# Reshaping a minibinder for a Peptidase M23 domain-containing protein

The target was a Peptidase M23 domain-containing protein from Actinomycetes.

Target sequence: MPAGGAVARPGPIAPDPPPVATARFGWPLGGPPPVARRFEPPPRPWLPGHRGVDLAAAPDVPVRAAGPGVVRFAGRLAGRGVVSIDHADGLRTTYEPITPTVVAGQSVRAGEQIGVLEAGHPGCPVVACLHWGLRRGEVYLDPLALVGRARVRLLPTFP

Starting minibinder: QDDSKFTLKDLYYLYYDIMDSSDIAEALFKLLAKAAKEFNNGEDEKELIKKYQKIFDKIIKKSR

The predicted pose of the binder on its target:
Amino acid sequence: MPAGGAVARPGPIAPDPPPVATARFGWPLGGPPPVARRFEPPPRPWLPGHRGVDLAAAPDVPVRAAGPGVVRFAGRLAGRGVVSIDHADGLRTTYEPITPTVVAGQSVRAGEQIGVLEAGHPGCPVVACLHWGLRRGEVYLDPLALVGRARVRLLPTFP
Amino acid sequence: QDDSKFTLKDLYYLYYDIMDSSDIAEALFKLLAKAAKEFNNGEDEKELIKKYQKIFDKIIKKSR
């Protein structure tokens, strides 16, 4: 069972009131874009799945950090540009395919531009989709939970 | 080149983060175990990252 309602606690020390995770994160494309492909976590690490969501947009639009953090990676992997960002509470977001405008180690604010969207994401029904991923450690999470759009699950709360 | 340490585990999960195909997921899983063994045997982490990034790029490009 993943860490169910992903609650982010930003900042280095205990905040005054606990922030709501969705209040700290926003869409990486400036508004709620069409969701071309939903989160479909694989049942096992080696099986098929979709480890994030695909968001439809025009090519070359700005891509923005979903929340505050530090850029963990900015570069090319297997012929496509990728940025990943470490956030509070062990959360990491990933953005591809983008041409990065930031470098590893750079601090970013929520909404700060981190690159521009590249065309040609596989399986995208239009010219460009942003693949947007979220995980905590080794557990993939639905990034739509950050913006209040994840499907509600009838799961028990943590013991 | 950055302020935070980039590790073999970071490399592995970056490729999993962008993986579209099940056909390579098992290969990446086995290669992580192999890389971890080499690291635990004292191999230089920077050299392992270079080695395995080349292998992972090849695997993902072939799956397309």
């Amino acid at each position: 069972m993943p860490a169910g309602g992903a609650v982010a606690r930003p900042g280095p020390i205990a905040p005054d009131p606990p922030p709501v995770a969705t209040a700290r994160f926003g869409w990486p494309l400036g508004g709620p874009p069409p969701v071309a492909r939903r989160f479909e976590p694989p049942p096992r690490p080696w099986l098929p799945g979709h480890r994030g969501v695909d968001l439809a947009a025009a090519p070359d639009v700005p891509v923005r950090a979903a929340g505050p953090g530090v850029v963990r990676f900015a570069g090319r992997l297997a012929g496509r540009g990728v940025v990943s960002i470490d956030h509070a509470d062990g959360l990491r977001t990933t953005y591809e395919p983008i041409t990065p405008t930031v470098v590893a180690g750079q601090s970013v604010r929520a909404g700060e531009q981190i690159g521009v969207l590249e065309a040609g994401h596989p399986g995208c029904p239009v010219v460009a989709c942003l693949h947007w991923g979220l995980r905590r450690g080794e557990v993939y999470l639905d990034p739509l939970a950050l913006v209040g759009r994840a499907r509600v699950r009838l799961l028990p709360t943590f013991p | 080149q950055d302020d935070s340490k980039f590790t073999l585990k970071d490399l592995y999960y970056l490729y999993y983060d962008i993986m579209d195909s099940s056909d390579i997921a098992e290969a990446l899983f086995k290669l992580l175990a192999k890389a971890a063994k080499e690291f635990n045997n004292g191999e230089d982490e920077k050299e392992l990252i270079k080695k395995y990034q080349k292998i992972f790029d090849k695997i993902i490009k072939k799956s397309r």

Every structure and every change in binding described here was predicted by calculation, and none was measured.

## The first helix and the chain ends

The first variant made three swaps in the binder, Phe6Gly, Tyr15Phe and Arg64Leu, and it was disfavored by the calculation relative to the starting design. Phe6 had grazed the target's Arg72, and Tyr15, on the binder's first helix, had rested on target Leu77. Arg64, at the binder's tail, had lain against target Pro122, near the like charge of target Arg80. The variant could not be placed reliably, so its new contacts were unknown, and the starting sequence remained the working design.

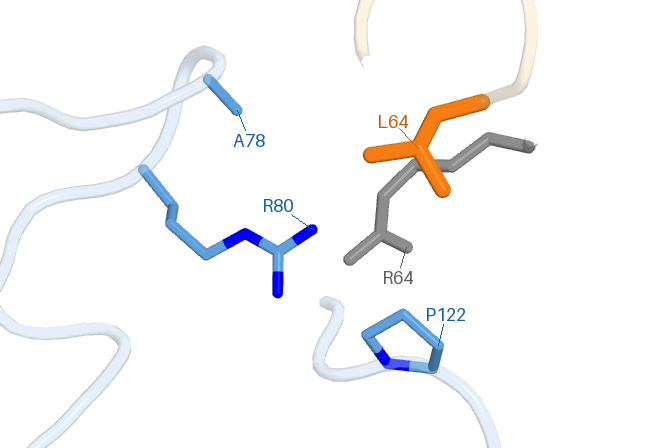
Arg64Leu is overlaid on the earlier pose near target Ala78, Arg80 and Pro122, with the old side chain gray, the new one orange and the target's residues blue. Throughout, dashed lines are the polar contacts of just the one model drawn; the text goes by what most predictions agree on, which may be fewer bonds.

Next came Asp10Asn, Leu14Val and Tyr16Arg, all on the first helix, and the calculation disfavored them. Asp10 had formed a salt bridge with target Arg72, Leu14 had nestled against target Phe73 and Leu77, and Tyr16 had touched target Pro45 and Tyr140, hydrogen-bonding to the proline's backbone. No dependable pose emerged, perhaps because a charge pair and some nonpolar bulk were given up together.

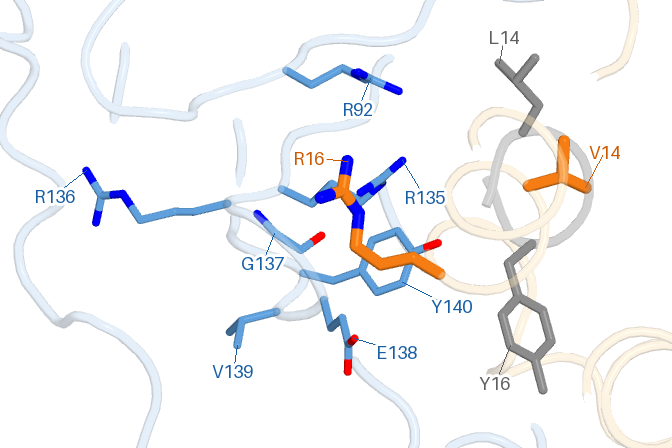
Tyr16Arg and Leu14Val are overlaid near target Arg92, Arg135, Glu138 and Tyr140.

The combination of Lys5Tyr, Tyr13Lys and Arg64Tyr was also disfavored. Lys5 had only brushed target Arg72, whereas Tyr13 had leaned on target Arg135 and Glu138. A lysine there would have put positive charge beside an arginine, a plausible cost, although the uncertain placement left all three new side chains unresolved.

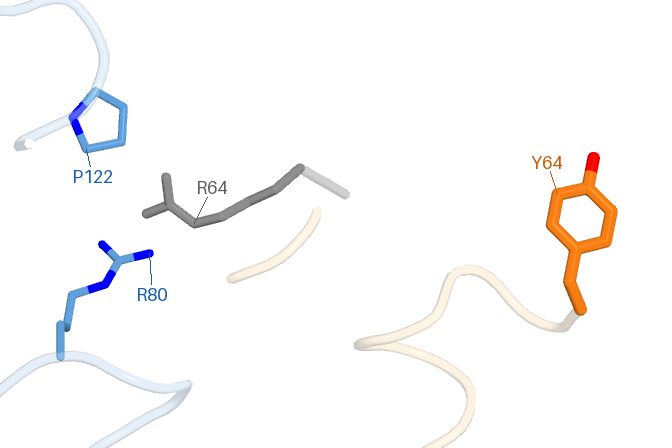
Arg64Tyr is superimposed beside target Arg80 and Pro122.

## The floor of the site and its rim

With Leu14Ile, Asp17Asn and Ala25Glu, the binder was disfavored by the calculation. Its Asp17 had made hydrogen bonds to target Thr94 and Tyr140 and a salt bridge to target Arg135, while Ala25, on its second helix, had sat against target Trp46. Asparagine kept roughly the shape of aspartate without the charge, and isoleucine moved the branch point at position 14. Either might have mattered, but there was no trustworthy pose to check.

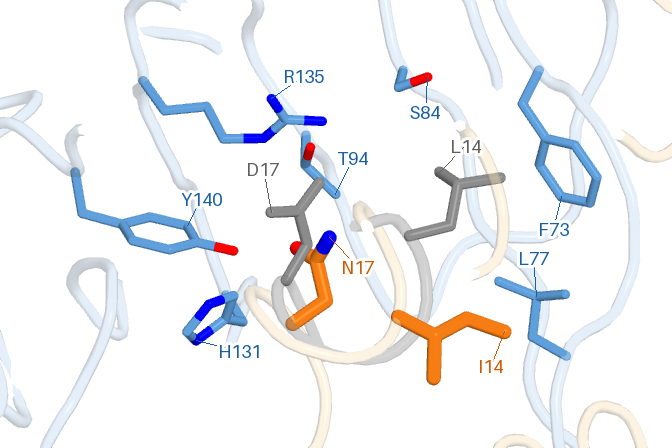
Asp17Asn and Leu14Ile are overlaid among target Phe73, Leu77, Thr94, Arg135 and Tyr140.

Asp2Ile, Lys9Tyr and Asp17Thr followed, and this variant was disfavored too. Asp2 had hardly reached target Arg72, but Lys9 had paired with target Glu138. The swaps at 9 and 17 each removed a salt-bridging charge, which may explain why the binder found no settled position.

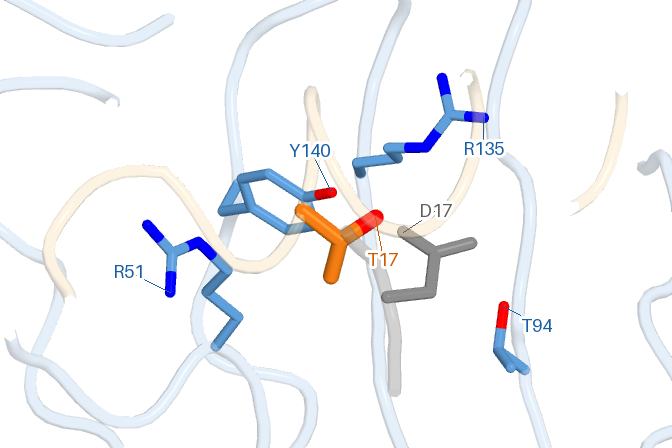
Asp17Thr is superimposed near target Arg51, Thr94, Arg135 and Tyr140.

When Phe6Ile, Asp10Val and Asp17Met were tried together, the calculation disfavored the result. Both aspartates had faced target arginines, and their nonpolar replacements could offer no salt bridge. That mismatch was only an inference, since the new arrangement was uncertain.

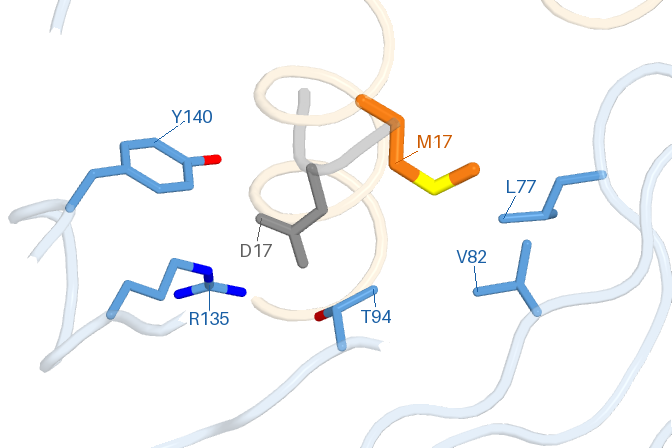
Asp17Met is overlaid among target Leu77, Val82, Thr94, Arg135 and Tyr140.

Leu14Gln, Glu26Phe and Lys61Met put one swap in each helix, and the set was disfavored. Glu26 had skimmed target Trp46, and Lys61 had rested on target Ala78. No reliable pose was found. One suspect was the polar glutamine, which replaced a leucine suited to the oily patch of target Phe73 and Leu77.

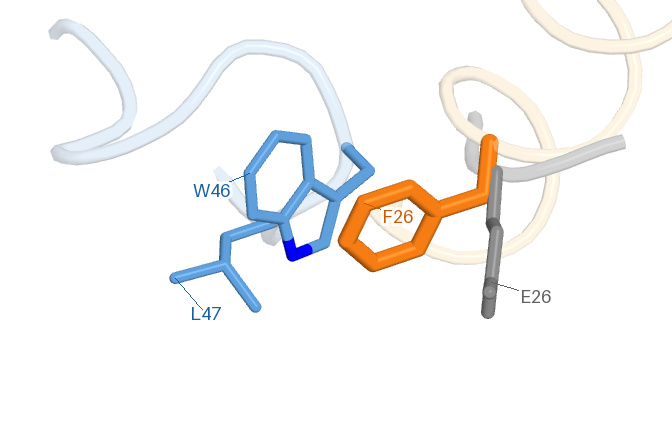
Glu26Phe is superimposed beside target Trp46 and Leu47.

A variant carrying Asp10Leu, Asp17Ala and Arg64Gly was likewise disfavored, and its placement was unclear. Glycine removed the positive charge near target Arg80, but any benefit apparently failed to offset the other changes, including the loss of two acids from the first helix.

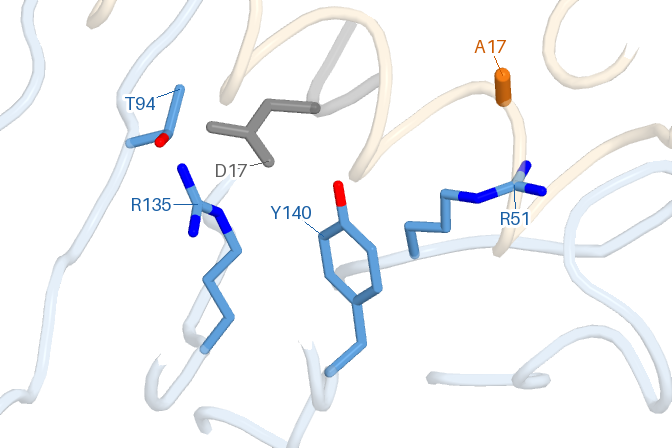
Asp17Ala is overlaid near target Arg51, Thr94, Arg135 and Tyr140.

## The flanking helices

Gln1His, Asp10Glu and Asp57Pro came next, and the calculation disfavored them. Gln1 had lacked a steady partner, and glutamate preserved the charge at position 10 with a longer reach. Asp57, on the third helix, had hydrogen-bonded to the backbone of target Ala78. Proline could not supply that side-chain bond and may have bent the helix, though no firm pose was available to show it.

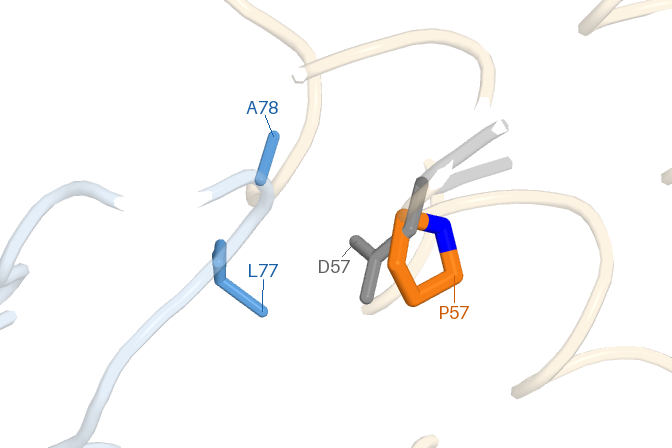
Asp57Pro is superimposed beside target Leu77 and Ala78.

Tyr13Lys returned alongside Ser22Tyr and Asp57Tyr in a variant that was disfavored. Ser22 had made glancing contact with target Leu47 and Pro48. Bulky rings at 22 and 57 might have crowded the interface just as position 13 lost its own ring, but the complex was too uncertain to tell.

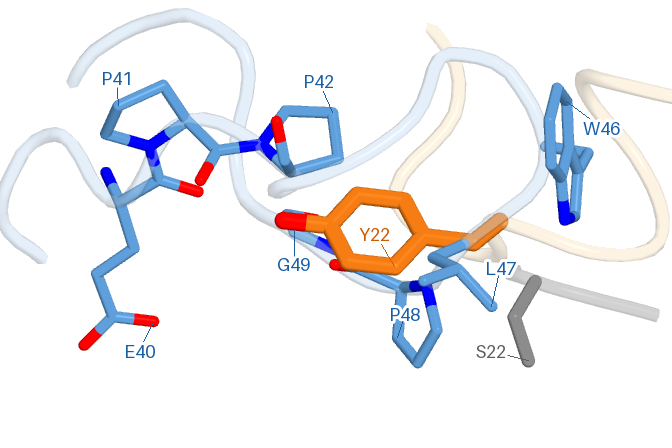
Ser22Tyr is overlaid near target Trp46, Leu47, Pro48 and Gly49.

## The first helix and the loop beyond it

Tyr13His, Tyr16Met and Arg64Gln were then combined, and this variant was favored by the calculation. His13 still lay against target Arg135, now also touched target Tyr140, and hydrogen-bonded to both that tyrosine and target Glu138. Met16 exchanged the old contacts with target Pro45 and Tyr140 for packing against target Arg51. Gln64 merely brushed target Arg80, without the former like charge.

Elsewhere, the backbone of binder Asp3 gained a hydrogen bond to target Arg72. Binder Asp17 lost its bonds to target Arg135 and Tyr140, and binder Ile18 left target Val82, so those contacts appeared dispensable in this setting. A compact polar ring at 13 and a flexible chain at 16 may have fitted better, but no swap could be credited alone. All three were carried into the new working design.

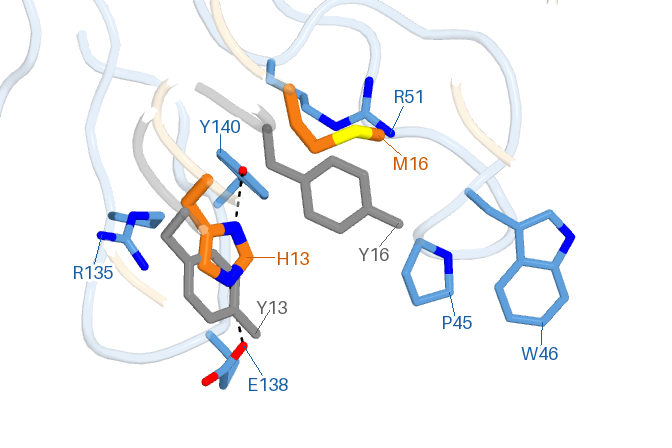
Tyr16Met and Tyr13His appear with target Pro45, Arg51, Arg135, Glu138 and Tyr140.

Against that design, Lys5Arg, Tyr15Phe and Ala25Gln were disfavored. Position 5 kept its backbone hydrogen bond to target Arg72, and position 15 stayed on target Leu77. Gln25 hydrogen-bonded to target Arg51, where alanine had only grazed target Trp46. Binder Ser22 gained contact with target Pro48, while binder Asp20 lost its packing against target His50. These exchanges did not clearly explain the outcome.

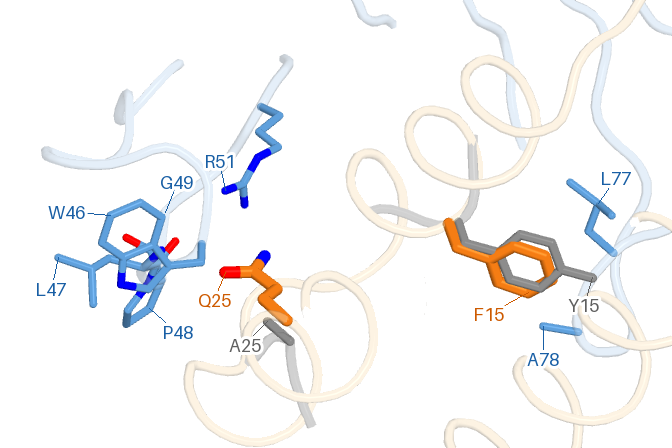
Ala25Gln and Tyr15Phe are shown with target Trp46, Pro48, Arg51 and Leu77.

Tyr12His, Leu14Arg and Asp20Phe gave a variant that the calculation strongly disfavored. Tyr12 had scarcely met target Pro45. Asp20, in the loop after the first helix, had touched target His50 and bonded through its backbone to target Arg51, close to the like charge of target Asp54. No credible pose remained. Bringing a charged arginine to target Phe73 and Leu77 was a plausible cause, though it was not tested separately.

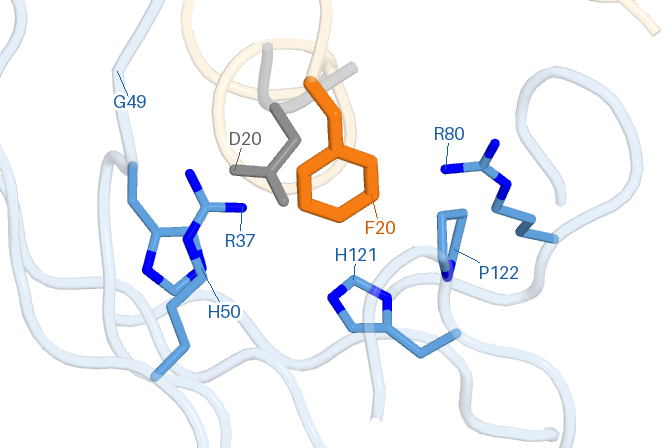
Asp20Phe is overlaid among target Arg37, His50, Arg80, His121 and Pro122.

Phe6Val, Met16Val and Asp20Ser each shrank a side chain, and together they were disfavored. Val6 still met target Phe73, and Val16 still met target Arg51. Ser20 traded the aspartate's contacts for a hydrogen bond to target Arg37. Binder Asp17 regained its bond to target Tyr140, while binder Asp3 lost its bond to target Arg72. The valines may have covered their partners less fully.

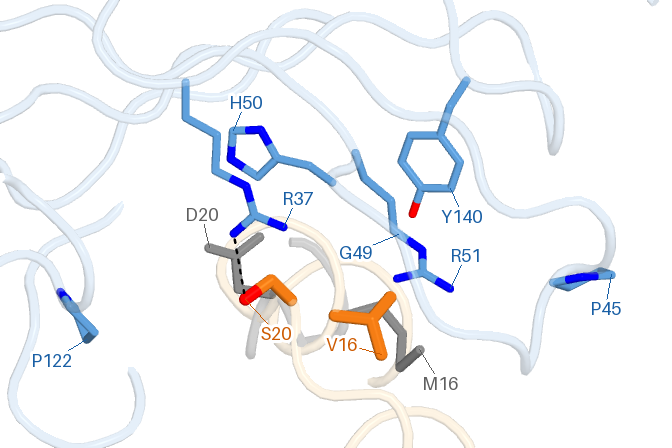
Asp20Ser and Met16Val appear near target Arg37, His50, Arg51 and Tyr140.

Asp2Gln, Lys5Ser and Asp20Tyr left the prediction about level, neither favored nor disfavored. Tyr20 took new partners, hydrogen-bonding to target Arg80, Glu96 and His121 and lying against target Pro122. Ser5 kept the backbone bond to target Arg72, although binder Asp3 lost its own. Position 2 picked up faint contacts, and binder Gln1 settled along target Phe73, Ala74 and Gly75. These new contacts brought no clear gain in predicted binding, and the working design stayed unchanged.

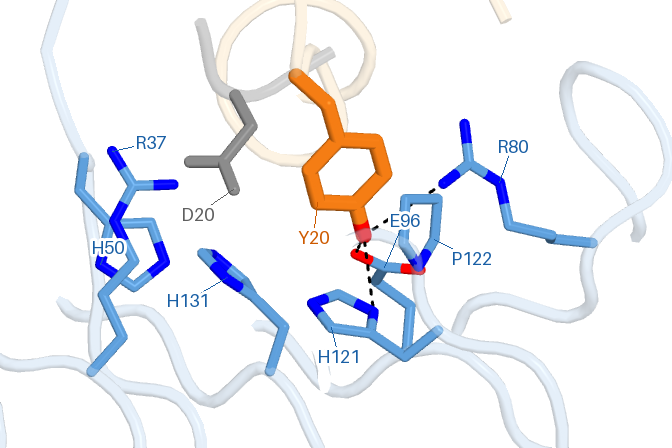
Asp20Tyr is shown with target His50, Arg80, Glu96, His121 and Pro122.

The swaps Ile18Asn, Ser21Glu and Asp57Leu were heavily disfavored by the calculation. Ile18 had fitted against target Leu77, Arg80 and Glu96, with a backbone bond to that arginine. Ser21 had hydrogen-bonded to target Arg37, and Asp57 to the backbone of target Ala78. Disturbing the loop and the third helix together may have been what left the binder without a definite pose.

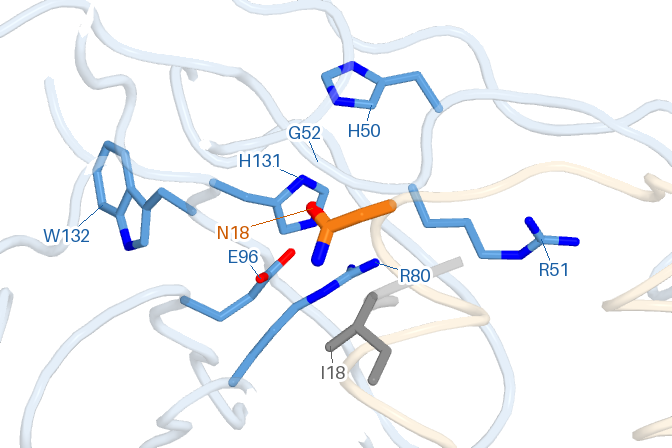
Ile18Asn is superimposed among target His50, Arg51, Arg80, Glu96 and His131.

Another variant joined Asp10Lys, Tyr12Ile and Ile18Val, and it was disfavored. In the working design, Asp10 had formed salt bridges with target Arg72, Arg92 and Arg135, so a lysine there probably met repulsion. Valine also trimmed the side chain at 18, while position 12 had offered little contact to lose. The new contacts could not be established.

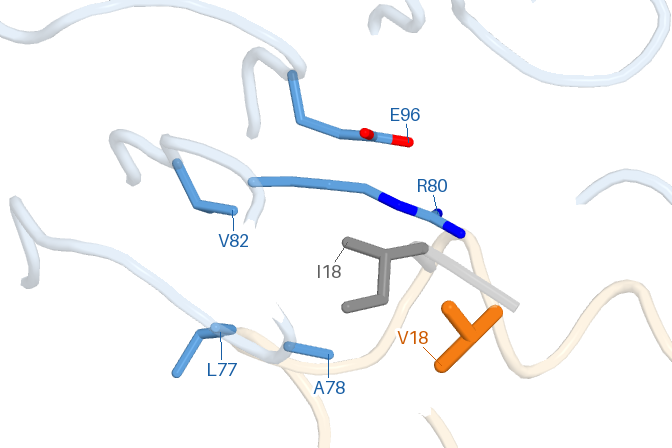
Ile18Val is overlaid beside target Leu77, Arg80, Val82 and Glu96.

Asp17Glu, Ile18Gln and Glu26Ala were tried together, and the calculation strongly favored them. The binder shifted on the target. Where Asp17 had simply rested on target Thr94, Glu17 kept that contact, reached target His131 with packing and a hydrogen bond, and paired backbone to backbone with target Arg51. Gln18 left the isoleucine's partners to lie against target His50 and His121, hydrogen-bonding to both and to the backbone of target Pro122. Ala26 gave up a faint contact with target Trp46.

Binder Met16 added packing on target Trp46 and a backbone bond to target Arg51. Binder Asp3 and Lys5 lost their backbone bonds to target Arg72, though Lys5 now leaned on it, and binder Asp20 left target His50. The reach of the two polar side chains plausibly suited the target's histidines, but their effects could not be separated from each other or from Glu26Ala. All three swaps were kept.

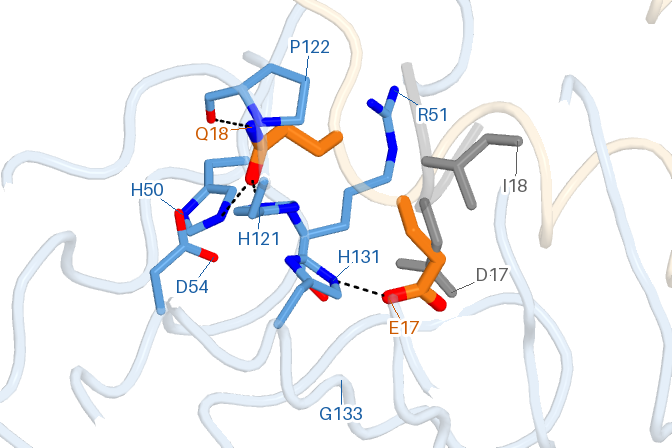
Asp17Glu and Ile18Gln appear with target His50, Arg51, His121, Pro122 and His131.

## The interface as a whole

The best design carried Tyr13His, Tyr16Met, Asp17Glu, Ile18Gln, Glu26Ala and Arg64Gln. It was strongly favored over the start, and its interface was predicted with confidence.

Final sequence: QDDSKFTLKDLYHLYMEQMDSSDIAAALFKLLAKAAKEFNNGEDEKELIKKYQKIFDKIIKKSQ

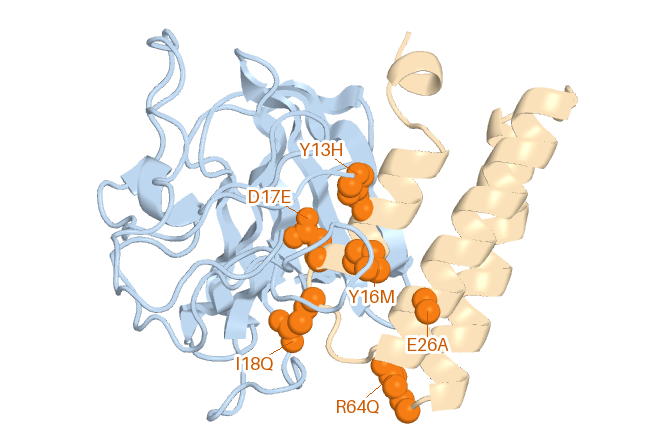
The whole final complex shows the target in pale blue and the binder in pale orange, with side chains that differ from the start as orange spheres.

Because swaps always came in groups, the preferences at single positions remained inferences. The predictions favored an interface carried by the binder's first helix and the following loop. At its center, they favored glutamate at 17 and glutamine at 18, long polar side chains able to bond with target His131, His50 and His121. Beside these sat a flexible methionine at 16 against target Trp46 and Arg51, and a hydrogen-bonding ring at 13 against target Arg135 and Tyr140.

Around that center, the favored design matched charges: binder Lys9 with target Glu138, binder Asp10 with target Arg92 and Arg135, and binder Asp20 with target Arg37. It covered target Phe73 and Leu77 with its Phe6, Leu14 and Tyr15, met target Trp46 and Pro48 with its nonpolar Met19, Ala25 and Phe29, and held the backbone of target Ala78 with its Asp57.

The predictions went against variants that removed the acid at 10 or 17, replaced the leucine at 14, put lysine at 13, or gave up the aspartate at 57. They did not reward new contacts automatically, and they most favored a binder that reached the target's histidines while keeping its nonpolar patch covered and the surrounding charges paired.